Interviewer: Which surface does this minibinder cover on its target, an archaeal metal-dependent repressor of the DtxR family?

The target sequence is: MPKFILQQVESSYLLELYRAHENQHTPTTGELAKAFAVKPASAVDVLNRLSEKKLVTKIGWGKFSLTPRGHAVALRVIHNHRILETFFHKELGLETDKACIEASRIDYAIGDEVVIRLCQRLNNPSTCIHGKEVKHPRCAQK

The starting binder, 87 residues long, is: MTYEEFLKLSRNPKAAIAKLKNKGSEFAREVTKLMLEVAKNGTKEQQFQLAMGLFFLLDEYEGYLSKADAEKLWNAHDTLYERYAAQ

Folding the sequences together gives this model.
């Protein structure tokens, strides 16, 4: 089994940091607390747990960024998410918002073999249903 | 071990774990030497592929490595990932 087991809340913070990084932004702990509708102390607690796992690092007052390891984990989870939402939309006919919601319920926990097979079934898509790039860190090339 | 063997190993962690269990610490040291050599002297393509795959290998294999070897490989991962995968 993989050694890195994340809680859903920890995965959500990594994804928020990853998406912000895609937009060349490093959110403050206050911005993260607002995004997740929690008190700042709660956001700091999650970020400290991620820092103990070496997935984020403090870069200033109220600011954390992804480490190389945190970025690799976030890329794994965002790949799961984008493959799942593509499958739900294209194969099951869910609207895009619903596909994203359902993908978010399982992306942090779904096993690698399932995602790899889904990715292959979808013909290794290069973009997701929102036009974002799908990087393939685990998929075998043909 | 060759670059092609490394690629297969990085994409099939169950097979790699089986080889580590069967061949023991000498195989683990050999794999470590190869990865460190690629990290230092590999081609750009070899280093990029290592950057993309090394996290997942270490996530599965770290328990079969000495503490010193694992530390060296995690440092190599961090360096290569920063160089090649943060785009």
């Amino acid at each position: 089994m993989p050694k890195f087991i994340l809680q859903q809340v920890e995965s959500s913070y990594l994804l928020e940091l990853y998406r912000a990084h895609e937009n060349q932004h490093t959110p403050t702990t206050g911005e993260l607390a607002k995004a997740f509708a929690v008190k700042p102390a709660s956001a700091v607690d999650v970020l400290n747990r991620l820092s103990e796992k070496k997935l984020v690092t403090k870069i200033g007052w109220g600011k954390f960024s992804l480490t190389p390891r945190g970025h690799a984990v976030a890329l794994r989870v965002i790949h799961n998410h984008r493959i799942l939402e593509t499958f739900f939309h294209k194969e099951l006919g869910l609207e895009t918002d619903k596909a994203c919601i359902e993908a978010s319920r399982i992306d942090y926990a779904i096993g690698d073999e399932v995602v790899i097979r889904l990715c292959q079934r979808l013909n290794n898509p290069s973009t997701c249903i929102h036009g974002k790039e799908v990087k393939h860190p685990r998929c075998a090339q043909k | 071990m060759t670059y092609e063997e490394f690629l297969k190993l990085s994409r099939n962690p169950k097979a790699a774990i089986a080889k580590l269990k069967n061949k023991g610490s000498e195989f683990a040291r050999e794999v470590t030497k190869l990865m460190l050599e690629v990290a230092k002297n590999g081609t750009k393509e070899q280093q990029f592929q290592l950057a993309m795959g090394l996290f997942f290998l270490l996530d599965e294999y770290e328990g079969y490595l000495s503490k010193a070897d694992a530390e060296k490989l995690w440092n190599a991962h961090d360096t290569l990932y920063e160089r090649y995968a943060a785009q």

Designer: It covers the target's N-terminal loop, the helical stretch from P68 to R76, and a loop near the C-terminus. On binder helix 4, M52 meets target P137, F55 rests against target F4, A72 and V73, and F56 lies along target R76, P137 and R138. Binder D59 hydrogen-bonds to the backbone of target K3 and F4 and forms a salt bridge with R76, while binder E62 pairs with K3. From binder helix 5, W74, D78 and Y81 cover target F4, P68, R69, H71 and A72.

Every structure and binding effect here is computed by a model that predicts and scores interfaces, and none is measured. Each trial is compared with the best design so far, called the reference.

Interviewer: What happens with D78P?

Designer: Predicted affinity falls. Binder D78, in helix 5, sits against target P68 and R69 and forms a salt bridge with the arginine. With proline, the binder cannot be placed reliably. Proline removes the charge and tends to disrupt a helix, and either effect could contribute.

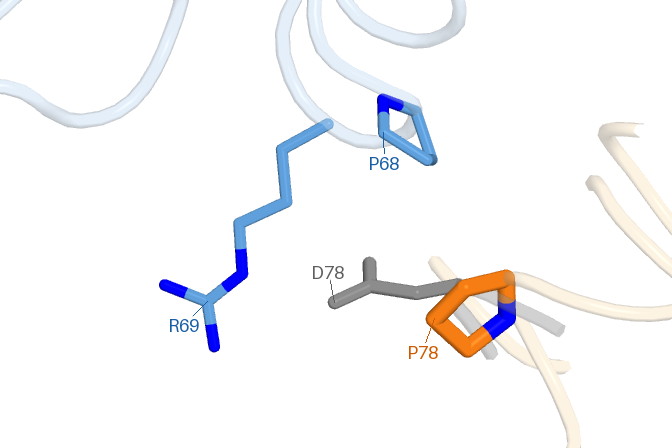
D78P near target P68 and R69, with the old side chain in gray, the new one in orange and target residues in blue. In every panel, a dashed line is a polar contact in that particular model; only those that persist from model to model count as bonds in the text.

Interviewer: And E60P, in helix 4?

Designer: It is predicted to bind far more weakly. Binder E60 only grazes target M1 and P2, yet the variant has no dependable placement. Proline may distort the helix beside binder D59, though losing the glutamate could matter in itself.

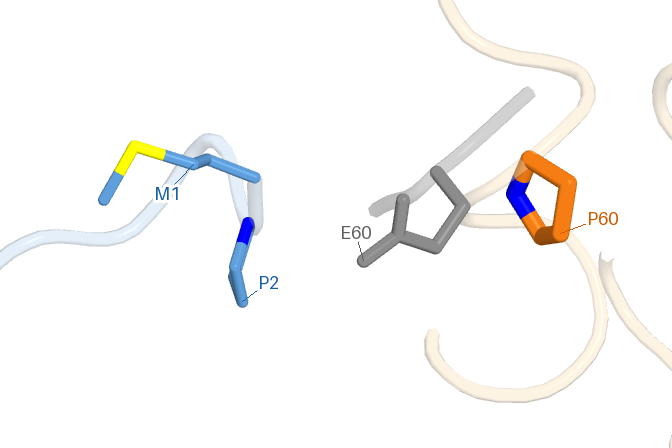
E60P, with the variant laid onto the earlier design's pose, beside target M1 and P2.

Interviewer: How does Y84W fare?

Designer: Predicted affinity rises sharply, and this becomes the reference. Binder Y84, in helix 5, has no lasting contact, whereas tryptophan reaches target L75 and K135. Binder F48 also gains contacts with target K135, H136 and P137. The larger ring system plausibly fills space between the target's helix and its C-terminal loop, helping that loop settle against F48.

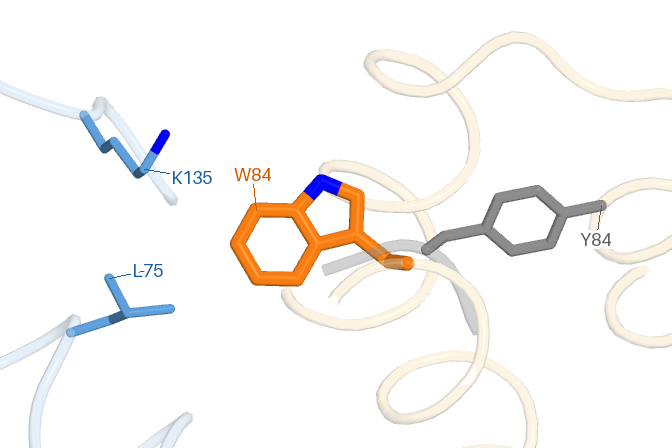
Y84W with target L75 and K135.

Interviewer: What about E82D?

Designer: Predicted affinity is about unchanged, so the reference stays. Binder E82 leans on target P68, and the shorter aspartate only brushes it. That contact seems to contribute little.

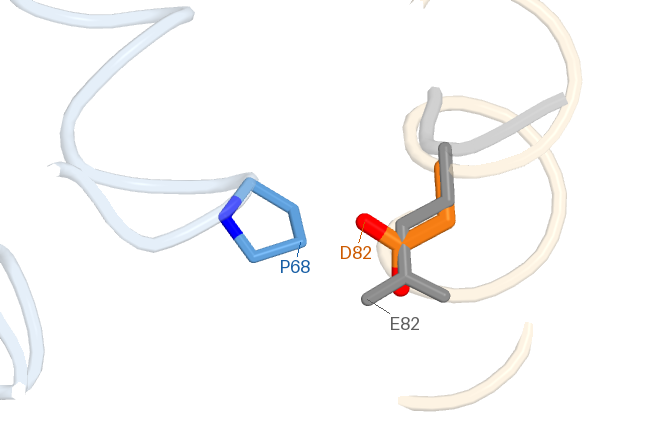
E82D next to target P68.

Interviewer: What does F56D do?

Designer: The variant is inferior by the score. The binder's phenylalanine lies against target R76, D112, P137 and R138. Aspartate keeps R138 and forms a salt bridge with R76, but gives up the others. Elsewhere some contacts form, while those of binder E62 with target K3 and binder D78 with target R69 loosen. A negative charge near target D112 and binder D59 may cost more than the salt bridge returns.

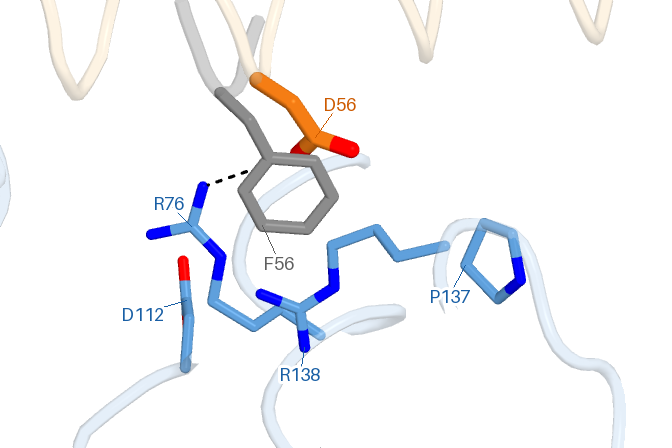
F56D among target R76, D112, P137 and R138.

Interviewer: And W74D, in helix 5?

Designer: It is predicted to bind far worse. Binder W74 nestles against target K3, F4 and R69, while aspartate merely skims target M1. The whole binder shifts, and its F48 leaves target K135, H136 and P137 for H71. This suggests that a large ring at position 74 helps hold the binder in register.

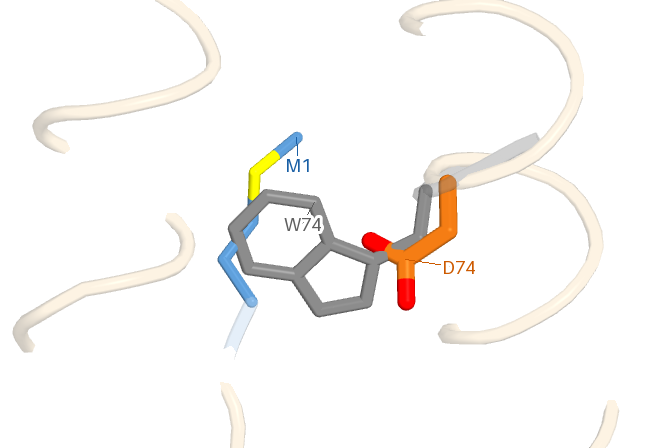
W74D, with the old binder laid onto the new pose, near target M1.

Interviewer: What comes of F55Y?

Designer: Predicted affinity falls steeply. Binder F55 fits among target F4, A72, V73 and R76, and tyrosine retains only A72 and V73. Binder D59 also loses its contact with target P2 and its hydrogen bonds to the K3 backbone. The added hydroxyl is probably hard to accommodate in this largely nonpolar site, and appears to disturb the grip on the N-terminal loop.

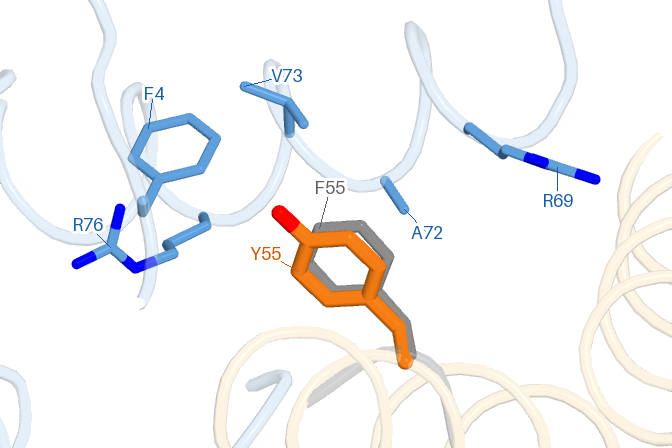
F55Y with target F4, R69, A72, V73 and R76.

Interviewer: How about W74Y?

Designer: It is roughly level by the score, and the reference keeps tryptophan. Tyrosine lets go of target K3 but still covers F4 and R69. Other contacts are traded: binder E71 gains a salt bridge with target R69, for example, while binder Y81 parts from target A72 and L75. Set beside the aspartate result, this implies that an aromatic face against F4 and R69 is what counts.

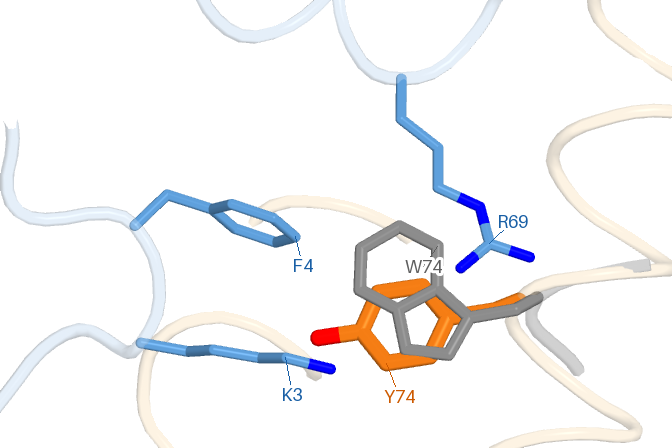
W74Y beside target K3, F4 and R69.

Interviewer: What is the result of E60I?

Designer: The design is predicted to bind much more weakly. In this reference binder E60 rests on target P2, which isoleucine hardly reaches. So small a difference does not explain so large a drop. With proline also faring badly, something about glutamate itself may matter here.

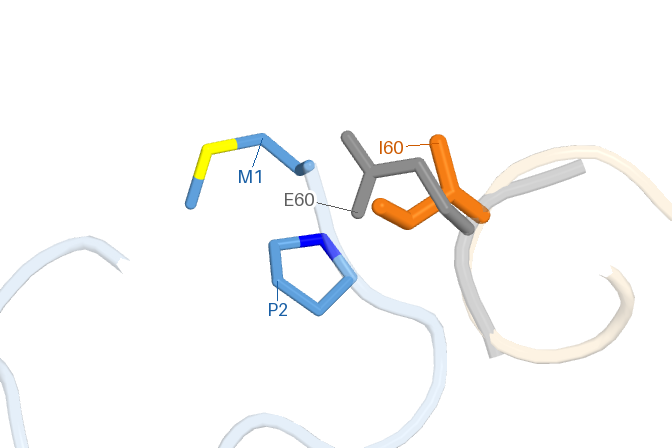
E60I near target M1 and P2.

Interviewer: And F56A?

Designer: Predicted affinity holds about steady, and the change is not kept. Alanine retains target R138 but loses R76, D112 and P137, while the backbone of binder S10 gains a hydrogen bond to R138. The ring therefore looks dispensable despite its broad contact, which points to aspartate itself as the likely trouble in F56D.

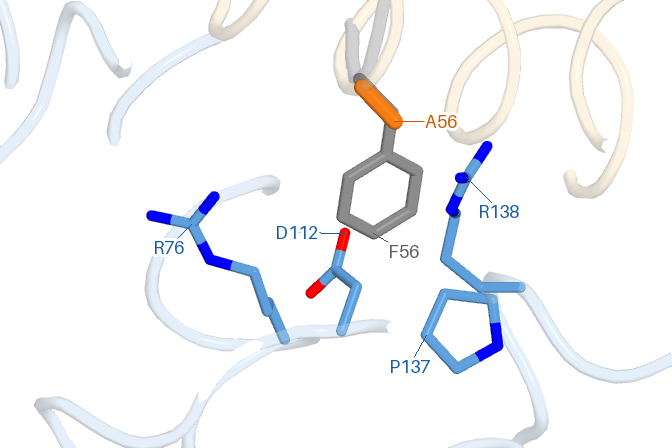
F56A with target R76, D112, P137 and R138.

Interviewer: What does Q49R bring?

Designer: It is predicted to bind more tightly, and joins Y84W in the reference. At this helix 4 position, glutamine and arginine both hydrogen-bond to the backbone of target H136, and binder F48 actually loses its contact with H136. Arginine may be a better partner for a backbone carbonyl, but the contacts alone do not account for the gain.

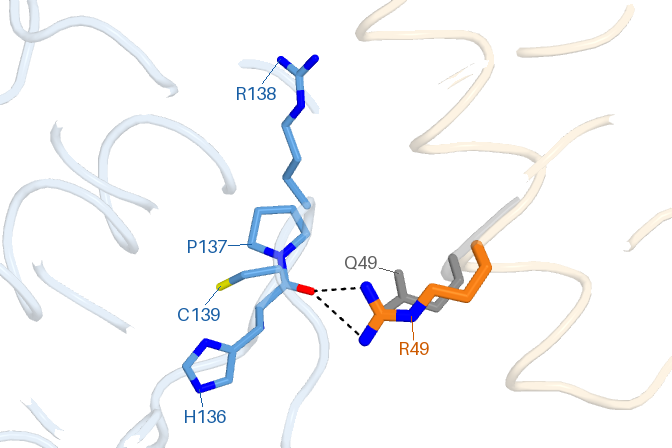
Q49R alongside target H136, P137, R138 and C139.

Interviewer: How does F56D behave on this new reference?

Designer: Again it is predicted to bind worse. Binder F56 touches target R76, P137 and R138, whereas aspartate keeps only R138, this time forming its salt bridge there. Binder F55 loses target R76, and binder F48 and Y81 lose target L75. Nearby arginines evidently do not guarantee that an acid will suit a site.

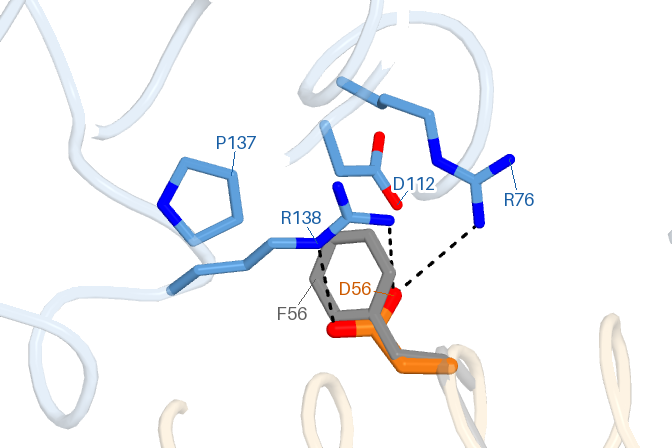
F56D in the design carrying Q49R, with target R76, D112, P137 and R138.

Interviewer: What about E82M?

Designer: The score shows no real difference, so E82 stays. Methionine lies against target P68 just as glutamate does. Binder F48 regains target H136, and binder H77 slips off P68. The negative charge at position 82 seems unnecessary.

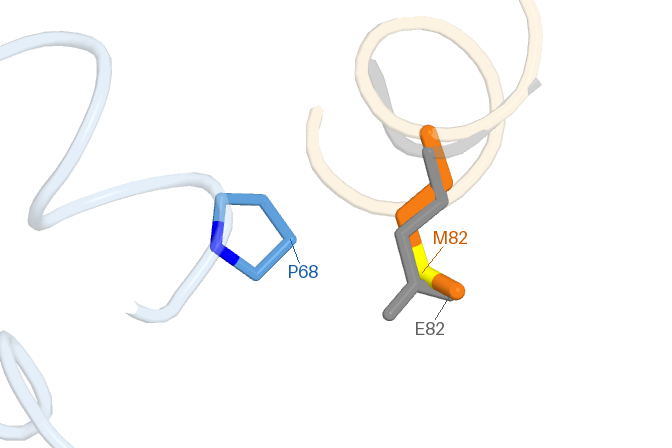
E82M beside target P68.

Interviewer: And D78W?

Designer: That variant is far inferior by the score. Binder D78 has its close fit to target P68 and its salt bridge with R69, but with tryptophan no trustworthy arrangement of the complex emerges. Both replacements at this position remove the acid, so the charge pair probably matters, and the bulky ring may add crowding.

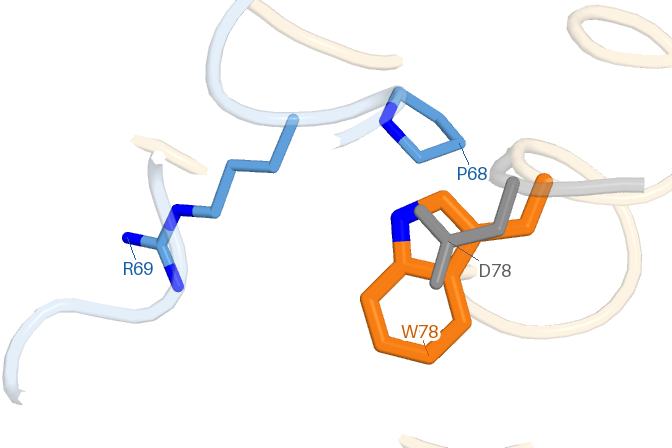
D78W near target P68 and R69.

Interviewer: What happens with F48L, in helix 4?

Designer: Predicted affinity falls a long way. Binder F48 spans target L75, K135 and P137, while leucine makes only glancing contact with L75 and K135. Binder M52 picks up L75, and binder F55 loses target R76. Being hydrophobic is apparently not enough here, and bridging the target's helix and loop may take the reach and flat face of a ring.

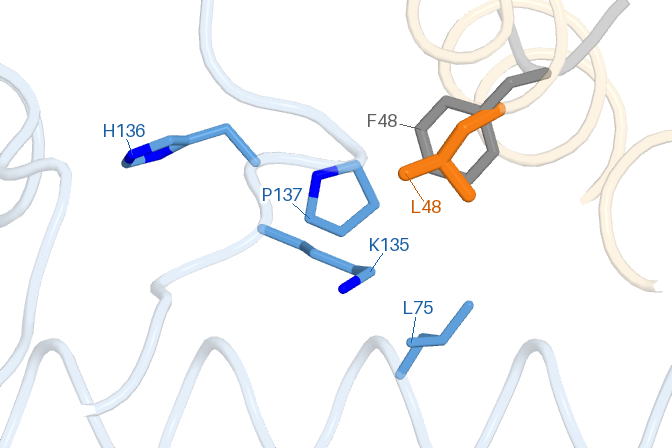
F48L with target L75, K135, H136 and P137.

Interviewer: How does A85M turn out?

Designer: It is superior by the score and is carried forward. Binder A85, near the end of helix 5, makes no consistent contact, but methionine extends to target H71. Binder F48 regains target H136, and binder Y81 adds a hydrogen bond to the backbone of target A72 while leaving L75. The long, flexible side chain plausibly covers surface that alanine cannot reach.

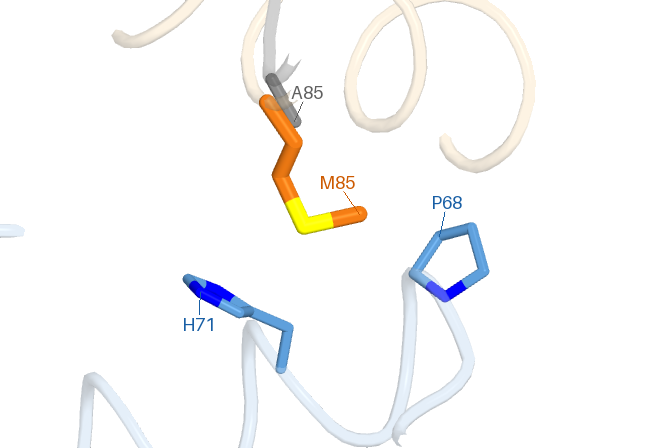
A85M near target P68 and H71.

Interviewer: And Y81M, a helical turn away?

Designer: It is predicted to bind about equally well, and the reference keeps tyrosine. Binder Y81 touches target P68, H71 and A72, with hydrogen bonds to H71 and the A72 backbone. Methionine keeps only the nonpolar contact with P68 and A72, while binder M52 and W84 gain target L75. Either those hydrogen bonds add little or the new contacts make up for them.

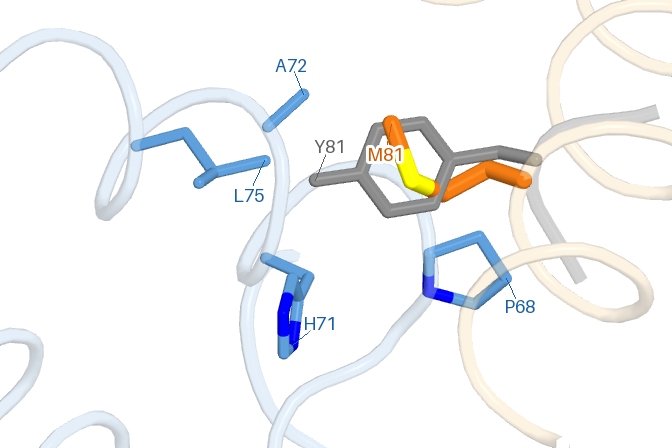
Y81M among target P68, H71, A72 and L75.

Interviewer: What does E82R do?

Designer: Predicted affinity scarcely moves, and the reference stands. Binder E82 only brushes target P68 in this design, and arginine settles against it more fully. Since even reversing the charge has little effect, the position looks peripheral.

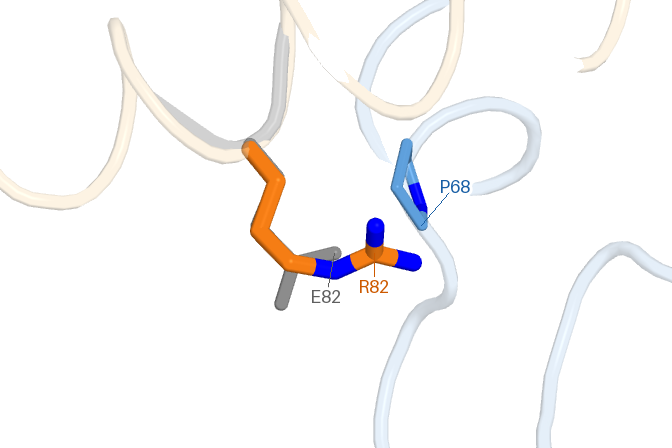
E82R next to target P68.

Interviewer: What about E37D, in helix 3?

Designer: The two designs are comparable by the score, so the change is not adopted. Neither glutamate nor aspartate stays in contact with the target, and shortening an acid away from the interface would be expected to do little.

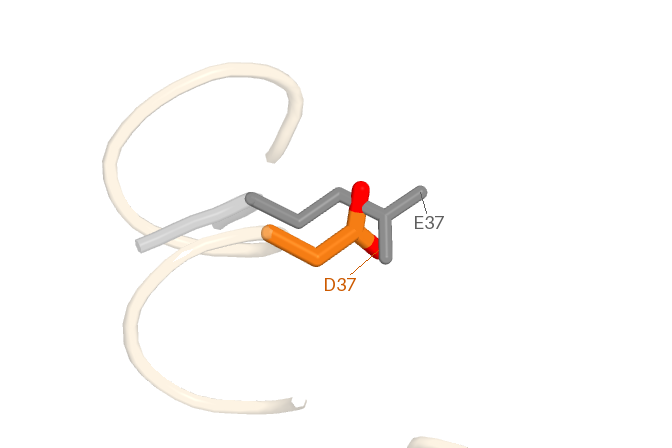
E37D, with no target residue close enough to be drawn.

Interviewer: Which design is best overall?

Designer: The one carrying Q49R/Y84W/A85M. It is predicted to bind far better than the starting design, and its interface is modelled with confidence.

Its sequence is: MTYEEFLKLSRNPKAAIAKLKNKGSEFAREVTKLMLEVAKNGTKEQQFRLAMGLFFLLDEYEGYLSKADAEKLWNAHDTLYERWMAQ

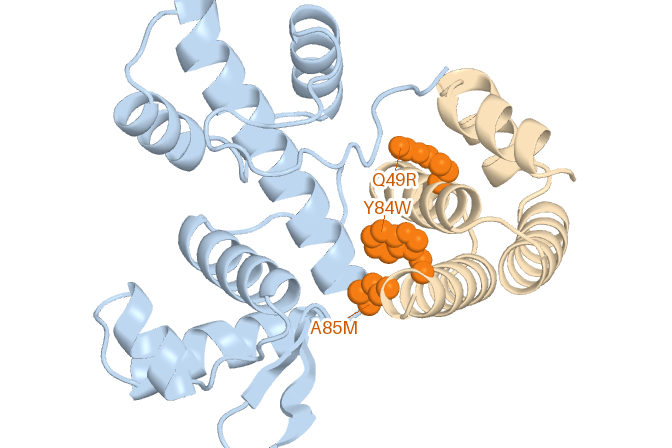
The whole final complex, with the target in pale blue, the binder in pale orange and the side chains changed by Q49R/Y84W/A85M as orange spheres.

Interviewer: So what does this target want from a binder?

Designer: The predictions favor aromatic anchors where the target's helix meets its loops. Binder position 55 prefers phenylalanine against target F4, A72 and V73, position 48 prefers phenylalanine between target L75 and P137, and position 74 takes tryptophan or tyrosine against target F4 and R69. They also favor keeping binder D78 opposite target R69, and keeping binder E60, for reasons that remain unclear. Binder D59 and E62 make polar contacts with the N-terminal loop, though no trial changes them.

Predicted gains come from larger side chains around that core: binder W84 by target K135, binder M85 on target H71, and binder R49 at the backbone of target H136. There is more freedom at binder position 82, which accepts acidic, basic or nonpolar residues, at 81, which accepts methionine, and at 56, which accepts alanine.

On the binder, the predictions argue against proline at the helical positions 60 and 78, isoleucine at 60, tryptophan at 78, aspartate at 56 or 74, and even the seemingly mild swaps to leucine at 48 or tyrosine at 55.